Single-residue swaps in a minibinder against a Jeotgalicoccus rhodanese-like domain

The starting design is a 94-residue minibinder that lays its second and third helices against a rhodanese-like domain-containing protein from Jeotgalicoccus. All structures and binding effects described here are predicted by computation, and none has been measured.

Target sequence: MDININEINTVLGKDGKVVIDVRETEELKETGFIPGAVHYPLSTFNLDELTLDKSKEYYLVCKSGGRSKRVQDHMLLHGYNANNIEGGMSEYHGVRSYF

Starting design: MESAFEKFLREFLKKNAGKMSLLELRDSLLDIFGIVMVEYSSMKVALEASEKSGKLGKEKFEELKKKTEEMKKFYLEFKDYLKKMEEVIKKLNQ

Folding the sequences together gives this model.
Amino acid sequence: MDININEINTVLGKDGKVVIDVRETEELKETGFIPGAVHYPLSTFNLDELTLDKSKEYYLVCKSGGRSKRVQDHMLLHGYNANNIEGGMSEYHGVRSYF
Amino acid sequence: MESAFEKFLREFLKKNAGKMSLLELRDSLLDIFGIVMVEYSSMKVALEASEKSGKLGKEKFEELKKKTEEMKKFYLEFKDYLKKMEEVIKKLNQ
């Protein structure tokens, strides 16, 4: 089931569900970020040695959906339950934390 | 001798640097990197499956293995470049 970025609260903070922001650190500084999301920058993402909990459902966020779709594809190849969030931080209207 | 990644980067910058800001270049390169990451991962899976099954002929298996190693080098150089680019952006934001 696809969800839009502005529906993120339906999965954020829910037991067994993890939201991952794959944007680079400087992007988070520039725009803020979703409180409660795990930050895992694409440039440091190592799926060859990925040790994430496979029992969890992952929801992937980036600026506009392109990068997170690629991370979704990669995680699915390695047996993870990964979902791409439609839209991205550029369309997000909810609560943000800032550095 | 220029690596495959270095050639890609030079051609990418020649085409785009006068048309894009630094942050737009970073965004575009990250999009391409995502595609490269998936391609490399797919090639690794295919190589492992071929090795286990033994169904590819010797010549085709060695070709796949060589191309997978080339993609790995490209991926790692790209990843390293992006890390350096992030450090430059960090310094400019200080």

Along the binder's second helix, Leu30, Phe33, Met37 and Val38 cover a target surface that includes Leu42, Arg67, Arg70, Val71 and His74. The binder's Asp27 and Lys44 form salt bridges with target Lys63 and Asp48, respectively. The third helix passes target Ser43 and ends beside the acidic Glu26. Each mutant is compared with the parent, meaning the best design so far, which at first is the starting design.

The first mutant, S41L, replaces a second-helix serine that hydrogen-bonds to target His74 and His78. The swap is predicted to be highly damaging. No reliable bound arrangement emerges. Leucine is bulkier and has no hydroxyl, so crowding and the loss of hydrogen bonding could both contribute.

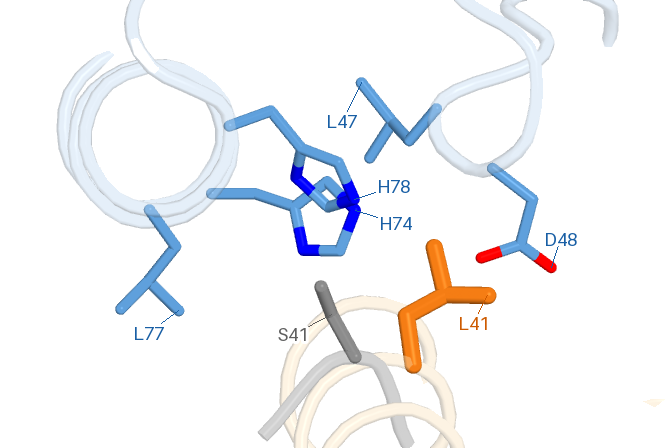
S41L beside target His74 and His78, with the old side chain in gray, the new one in orange and target residues in blue. The close-ups each come from a single predicted structure, whose polar contacts are dashed; some don't hold up in repeat predictions, and the text doesn't count them.

K44L, about one turn along, removes the lysine paired with target Asp48. It is predicted to be tolerated, and the parent is kept. Leu44 only grazes Asp48, while a salt bridge appears between binder Asp31 and target Arg67. The original pair may be worth little, or the new one may offset its loss.

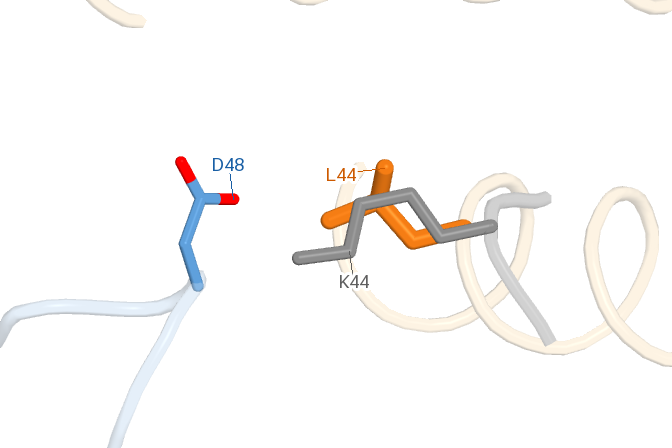
K44L and target Asp48.

In M37T, threonine replaces a methionine that touches target Leu42, Arg70, Val71 and His74. Severe damage is predicted. The mutant cannot be placed on the target with confidence, probably because a short, branched side chain cannot span the largely nonpolar surface that a flexible methionine covers.

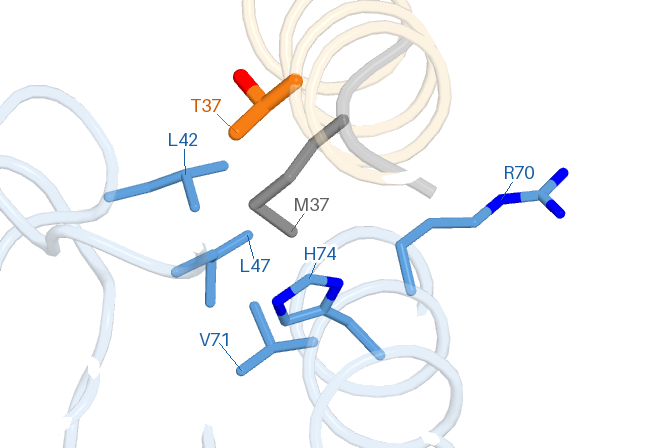
M37T with target Leu42, Leu47, Arg70, Val71 and His74.

G34Q adds a side chain to a second-helix glycine that just brushes target Arg70. This is predicted to be very damaging, and it leaves the binding geometry uncertain. Glycine's sparse contacts may conceal a close approach between the two proteins, with no room for glutamine.

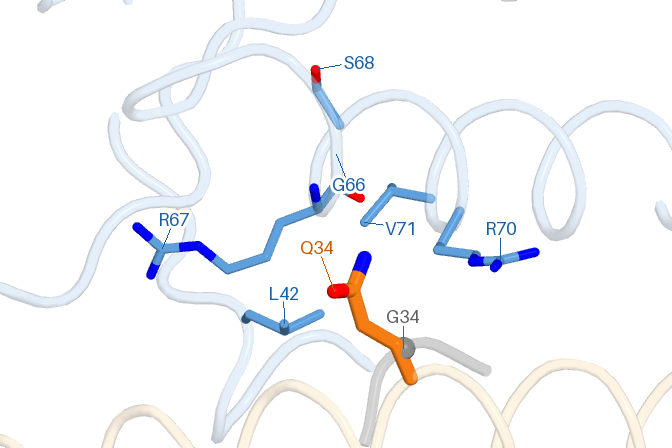
G34Q near target Leu42, Arg67, Arg70 and Val71.

Leu30 of the binder rests against target Glu24 and Arg67, and L30K gives this position a positive charge. The prediction is strongly damaging, with no dependable model of the complex. Although lysine might pair with Glu24, leucine probably fits against the carbon portions of these side chains, where a partly buried charge would be costly.

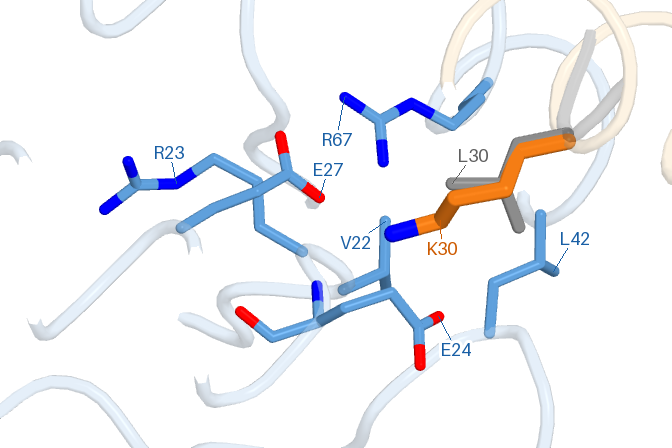
L30K overlaid on the parent's pose, with target Glu24, Glu27, Leu42 and Arg67.

Near the end of the third helix, I89E replaces an isoleucine lying against target Glu26. The swap is predicted to be damaging. Glu89 still touches Glu26 but brings a negative charge close to both it and target Glu30, and binder Glu86 loses its contacts with Glu26. Repulsion is a likely cause.

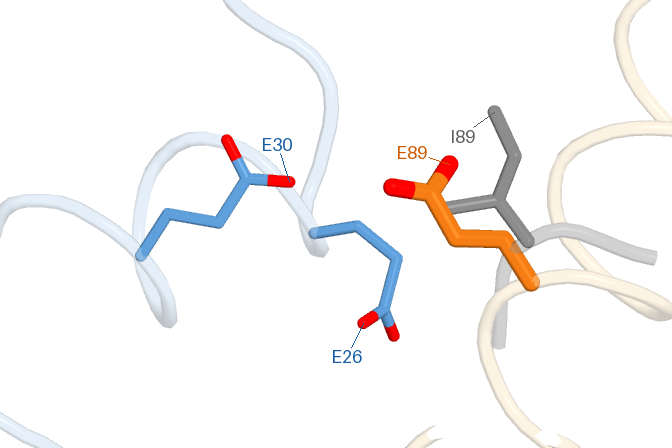
I89E with target Glu26 and Glu30.

G34D returns to the glycine that skims target Arg70, this time with aspartate. It is predicted to be severely damaging, and no convincing complex is obtained. An acid might seem suited to the nearby arginines, but the similar result with glutamine suggests that space matters more than charge here.

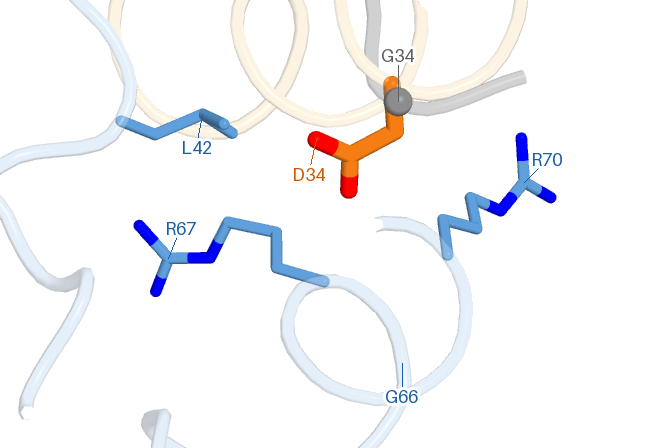
G34D among target Leu42, Gly66, Arg67 and Arg70.

M37S puts serine in place of the methionine spanning target Leu42, Arg70, Val71 and His74. Heavy damage is predicted, with no trustworthy placement of the binder. Serine is unbranched, so the likelier problem it shares with threonine is being too short and polar to fill the site.

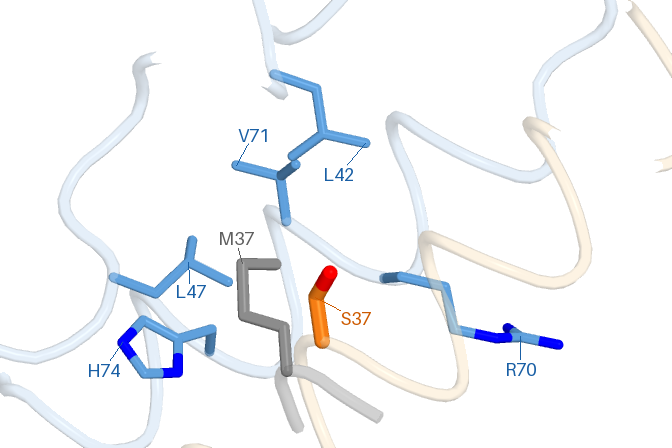
M37S with target Leu42, Leu47, Arg70, Val71 and His74.

The adjacent swap, V38Y, enlarges a valine that contacts target Arg70 and Asp73. It is predicted to be highly advantageous, and this mutant becomes the parent. Tyr38 keeps both contacts and also reaches target His74, so broader coverage of this target helix may explain the gain. The wider interface shifts too. Binder Leu23 meets target Glu30, Val45 meets Leu77 and Asp31 pairs with Arg67, while Arg26 and Ile35 lose contacts and Ser41 gives up its hydrogen bond to His78.

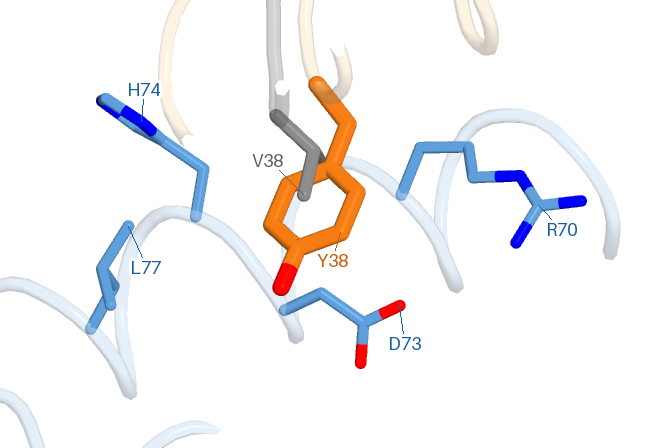
V38Y with target Arg70, Asp73, His74 and Leu77.

On the Tyr38 background, L30E replaces a leucine that now touches target Glu24, Glu27 and Arg67. The swap is predicted to be very damaging, and the binder finds no well-defined position. The two target glutamates could repel it, but since lysine also fares badly, the simpler inference is that this site needs a nonpolar residue.

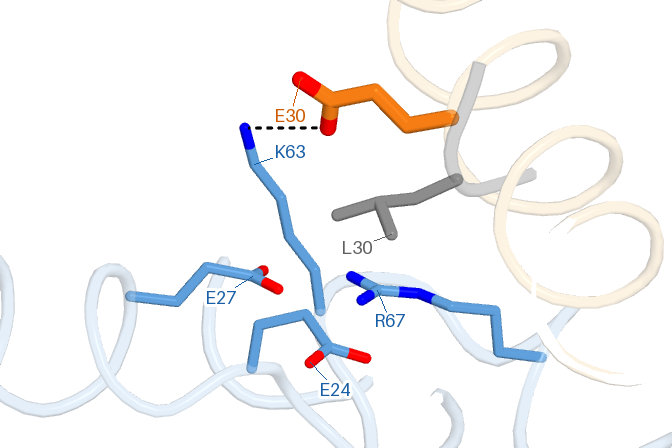
L30E with target Glu24, Glu27, Lys63 and Arg67.

S41F introduces an aromatic ring at the serine hydrogen-bonded to target His74. A strongly damaging effect is predicted. Phe41 touches target Leu47, Asp48 and His74, but binder Met37 loses contact with His74, and binder Tyr40 and Lys44 lose their hold on Leu47. The ring seems to make its contacts at its neighbors' expense while forfeiting the hydrogen bond.

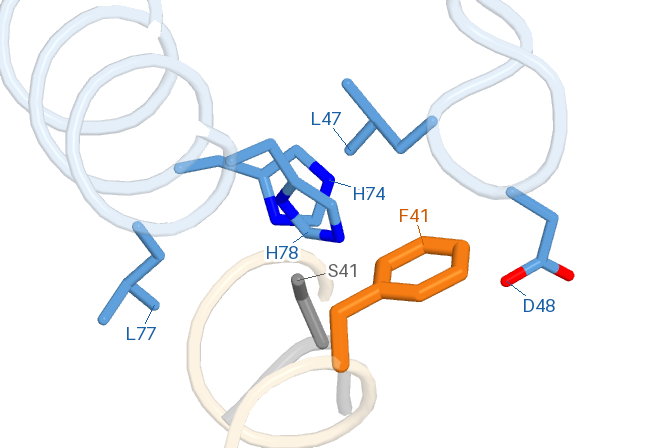
S41F with target Leu47, Asp48, His74, Leu77 and His78.

I89D substitutes aspartate for the isoleucine beside target Glu26. This is predicted to be damaging. Asp89 makes no lasting contact with the target, and binder Leu23 parts from target Glu30. Together with I89E, the result suggests that an acid is a poor substitute for a nonpolar residue facing this acidic patch.

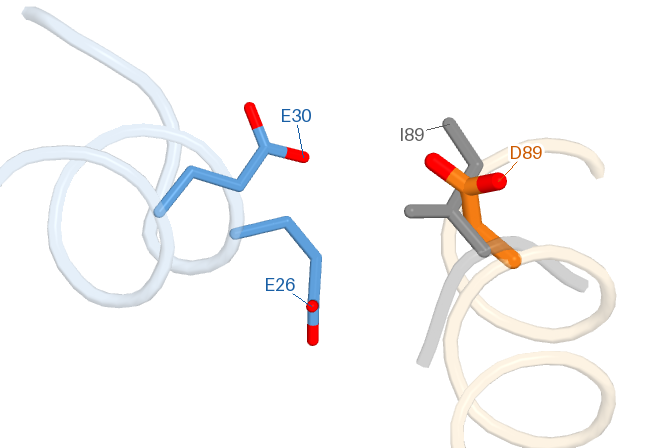
I89D with target Glu26 and Glu30.

L82V shortens a third-helix leucine that has no consistent contact with the target. The swap is predicted to be advantageous, and it joins V38Y in the new parent. Val82 touches target Glu24, binder Phe33 and Lys79 come against target Ser43, and Lys79 moves its hydrogen bond from the backbone of Ser43 to that of target Phe45. The smaller side chain may let the helix settle more snugly.

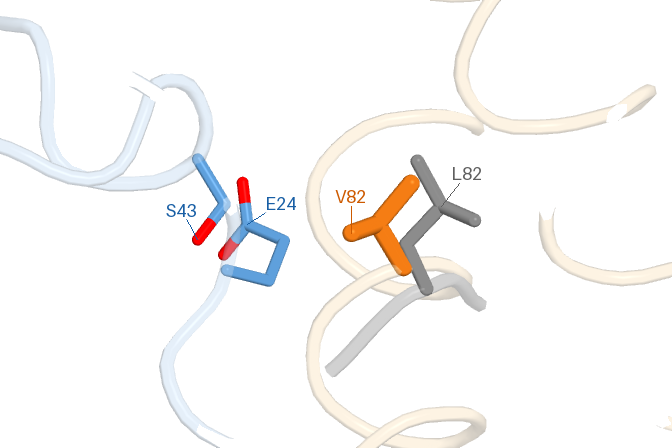
L82V with target Glu24 and Ser43.

Y38F removes the hydroxyl from the tyrosine covering target Arg70, Asp73 and His74. The change is predicted to be tolerated, with no clear gain, so tyrosine stays. Phe38 retains all three contacts and adds target Leu77, which suggests that the hydroxyl contributes little.

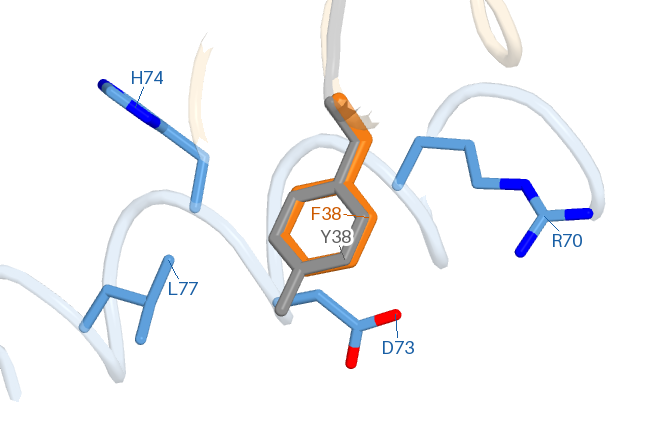
Y38F with target Arg70, Asp73, His74 and Leu77.

K83E reverses the charge of a third-helix lysine that leans on target Ser43. Its predicted effect is neutral, and it is not carried forward. Glu83 scarcely reaches Ser43, and the hydrogen bond from binder Lys79 returns to the Ser43 backbone. Lys83 has no salt bridge with the target to lose, which may explain the indifference.

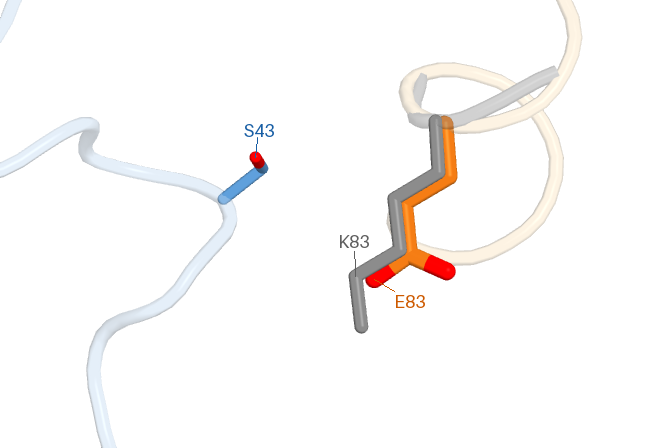
K83E and target Ser43.

With Y38L, an aliphatic side chain replaces the ring that contacts target Arg70, Asp73 and His74. Leucine is predicted to be tolerated, and the parent stands. It touches the same three residues, so aromaticity appears unnecessary. What tyrosine, phenylalanine and leucine share is a longer nonpolar reach than valine, enough to meet His74.

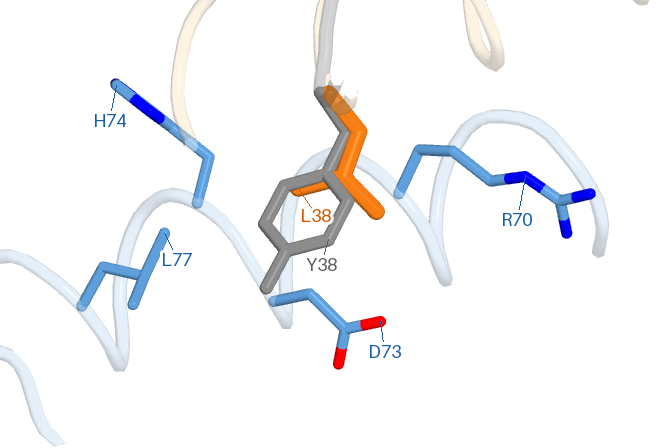
Y38L with target Arg70, Asp73, His74 and Leu77.

S41Y replaces the serine that touches and hydrogen-bonds to target His74 with a larger hydroxyl-bearing residue. It is predicted to be highly damaging. Tyr41 contacts target Leu47, Asp48 and His74, while binder Tyr40 and Tyr75 both lose Leu47. A hydroxyl at the end of a ring does not appear to stand in for serine's, and all three replacements point to a site with little spare room.

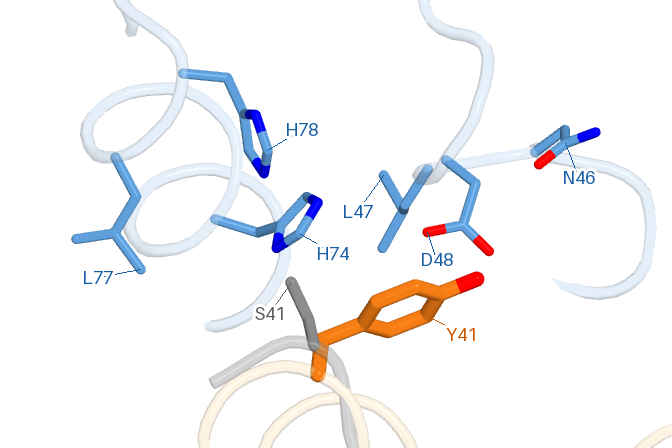
S41Y with target Leu47, Asp48, His74, Leu77 and His78.

E86P places proline in the third helix, at a glutamate that touches target Glu24 and Glu26 and hydrogen-bonds to the Glu26 backbone. The swap is predicted to be tolerated, though it is not adopted. Pro86 keeps only a contact with Glu26, and binder Ile89, Lys90 and Asn93 all lose theirs. The contacts do not explain why this costs so little, although removing an acid from an acidic neighborhood could compensate.

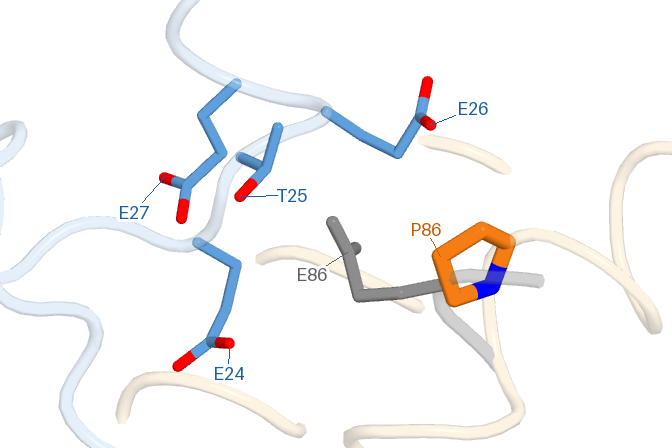
E86P with target Glu24, Thr25, Glu26 and Glu27.

K83L makes the lysine beside target Ser43 nonpolar. Essentially no change is predicted, and the parent is retained. Leu83 maintains the Ser43 contact, while binder Lys79 loses its own. As with glutamate, the position seems insensitive to side-chain chemistry.

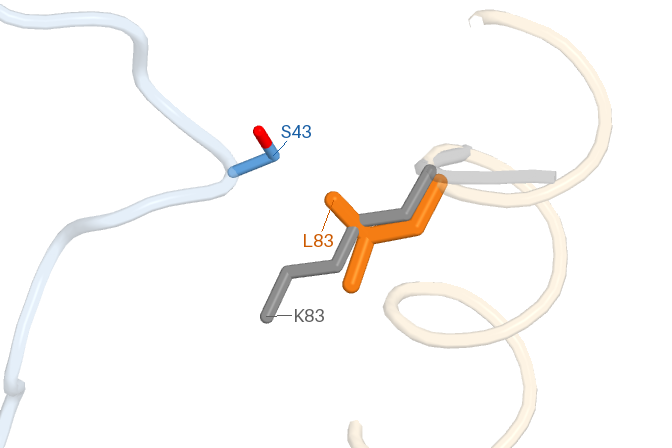
K83L and target Ser43.

The best design overall carries V38Y and L82V. It is predicted to be much better than the starting design, and its interface is modelled with confidence.

Final design: MESAFEKFLREFLKKNAGKMSLLELRDSLLDIFGIVMYEYSSMKVALEASEKSGKLGKEKFEELKKKTEEMKKFYLEFKDYVKKMEEVIKKLNQ

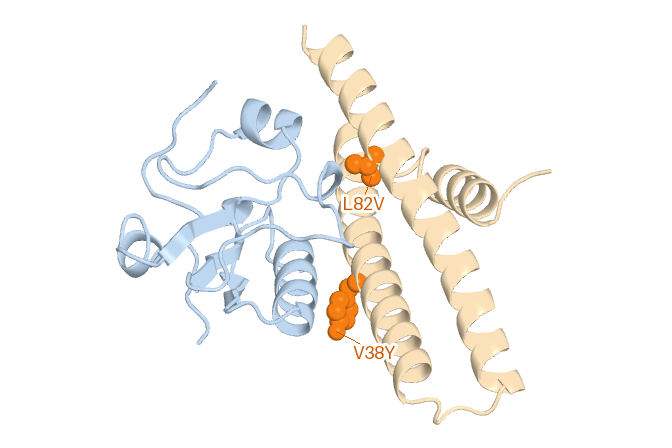
The final complex, with the target in pale blue, the binder in pale orange and the side chains that differ from the start as orange spheres.

For this target, the predictions favor a close-fitting second helix as the core of the interface. They favor leucine over either charge at binder position 30, and a long, nonpolar methionine at 37 across target Leu42, Val71 and His74. Position 38 does best with a hydrophobic residue large enough to reach His74, with tyrosine, phenylalanine and leucine about equal. Between and beside these, the small Gly34 and the hydrogen-bonding Ser41 are best preserved. On the third helix, valine is preferred to leucine at 82, and isoleucine to an acid at 89, while positions 83 and 86, like 44 on the second helix, accept the swaps tried. The changes predicted to weaken binding, and so to be avoided, are added bulk at 34 or 41, short polar residues at 37, charge at 30, and a negative charge at 89 facing target Glu26 and Glu30.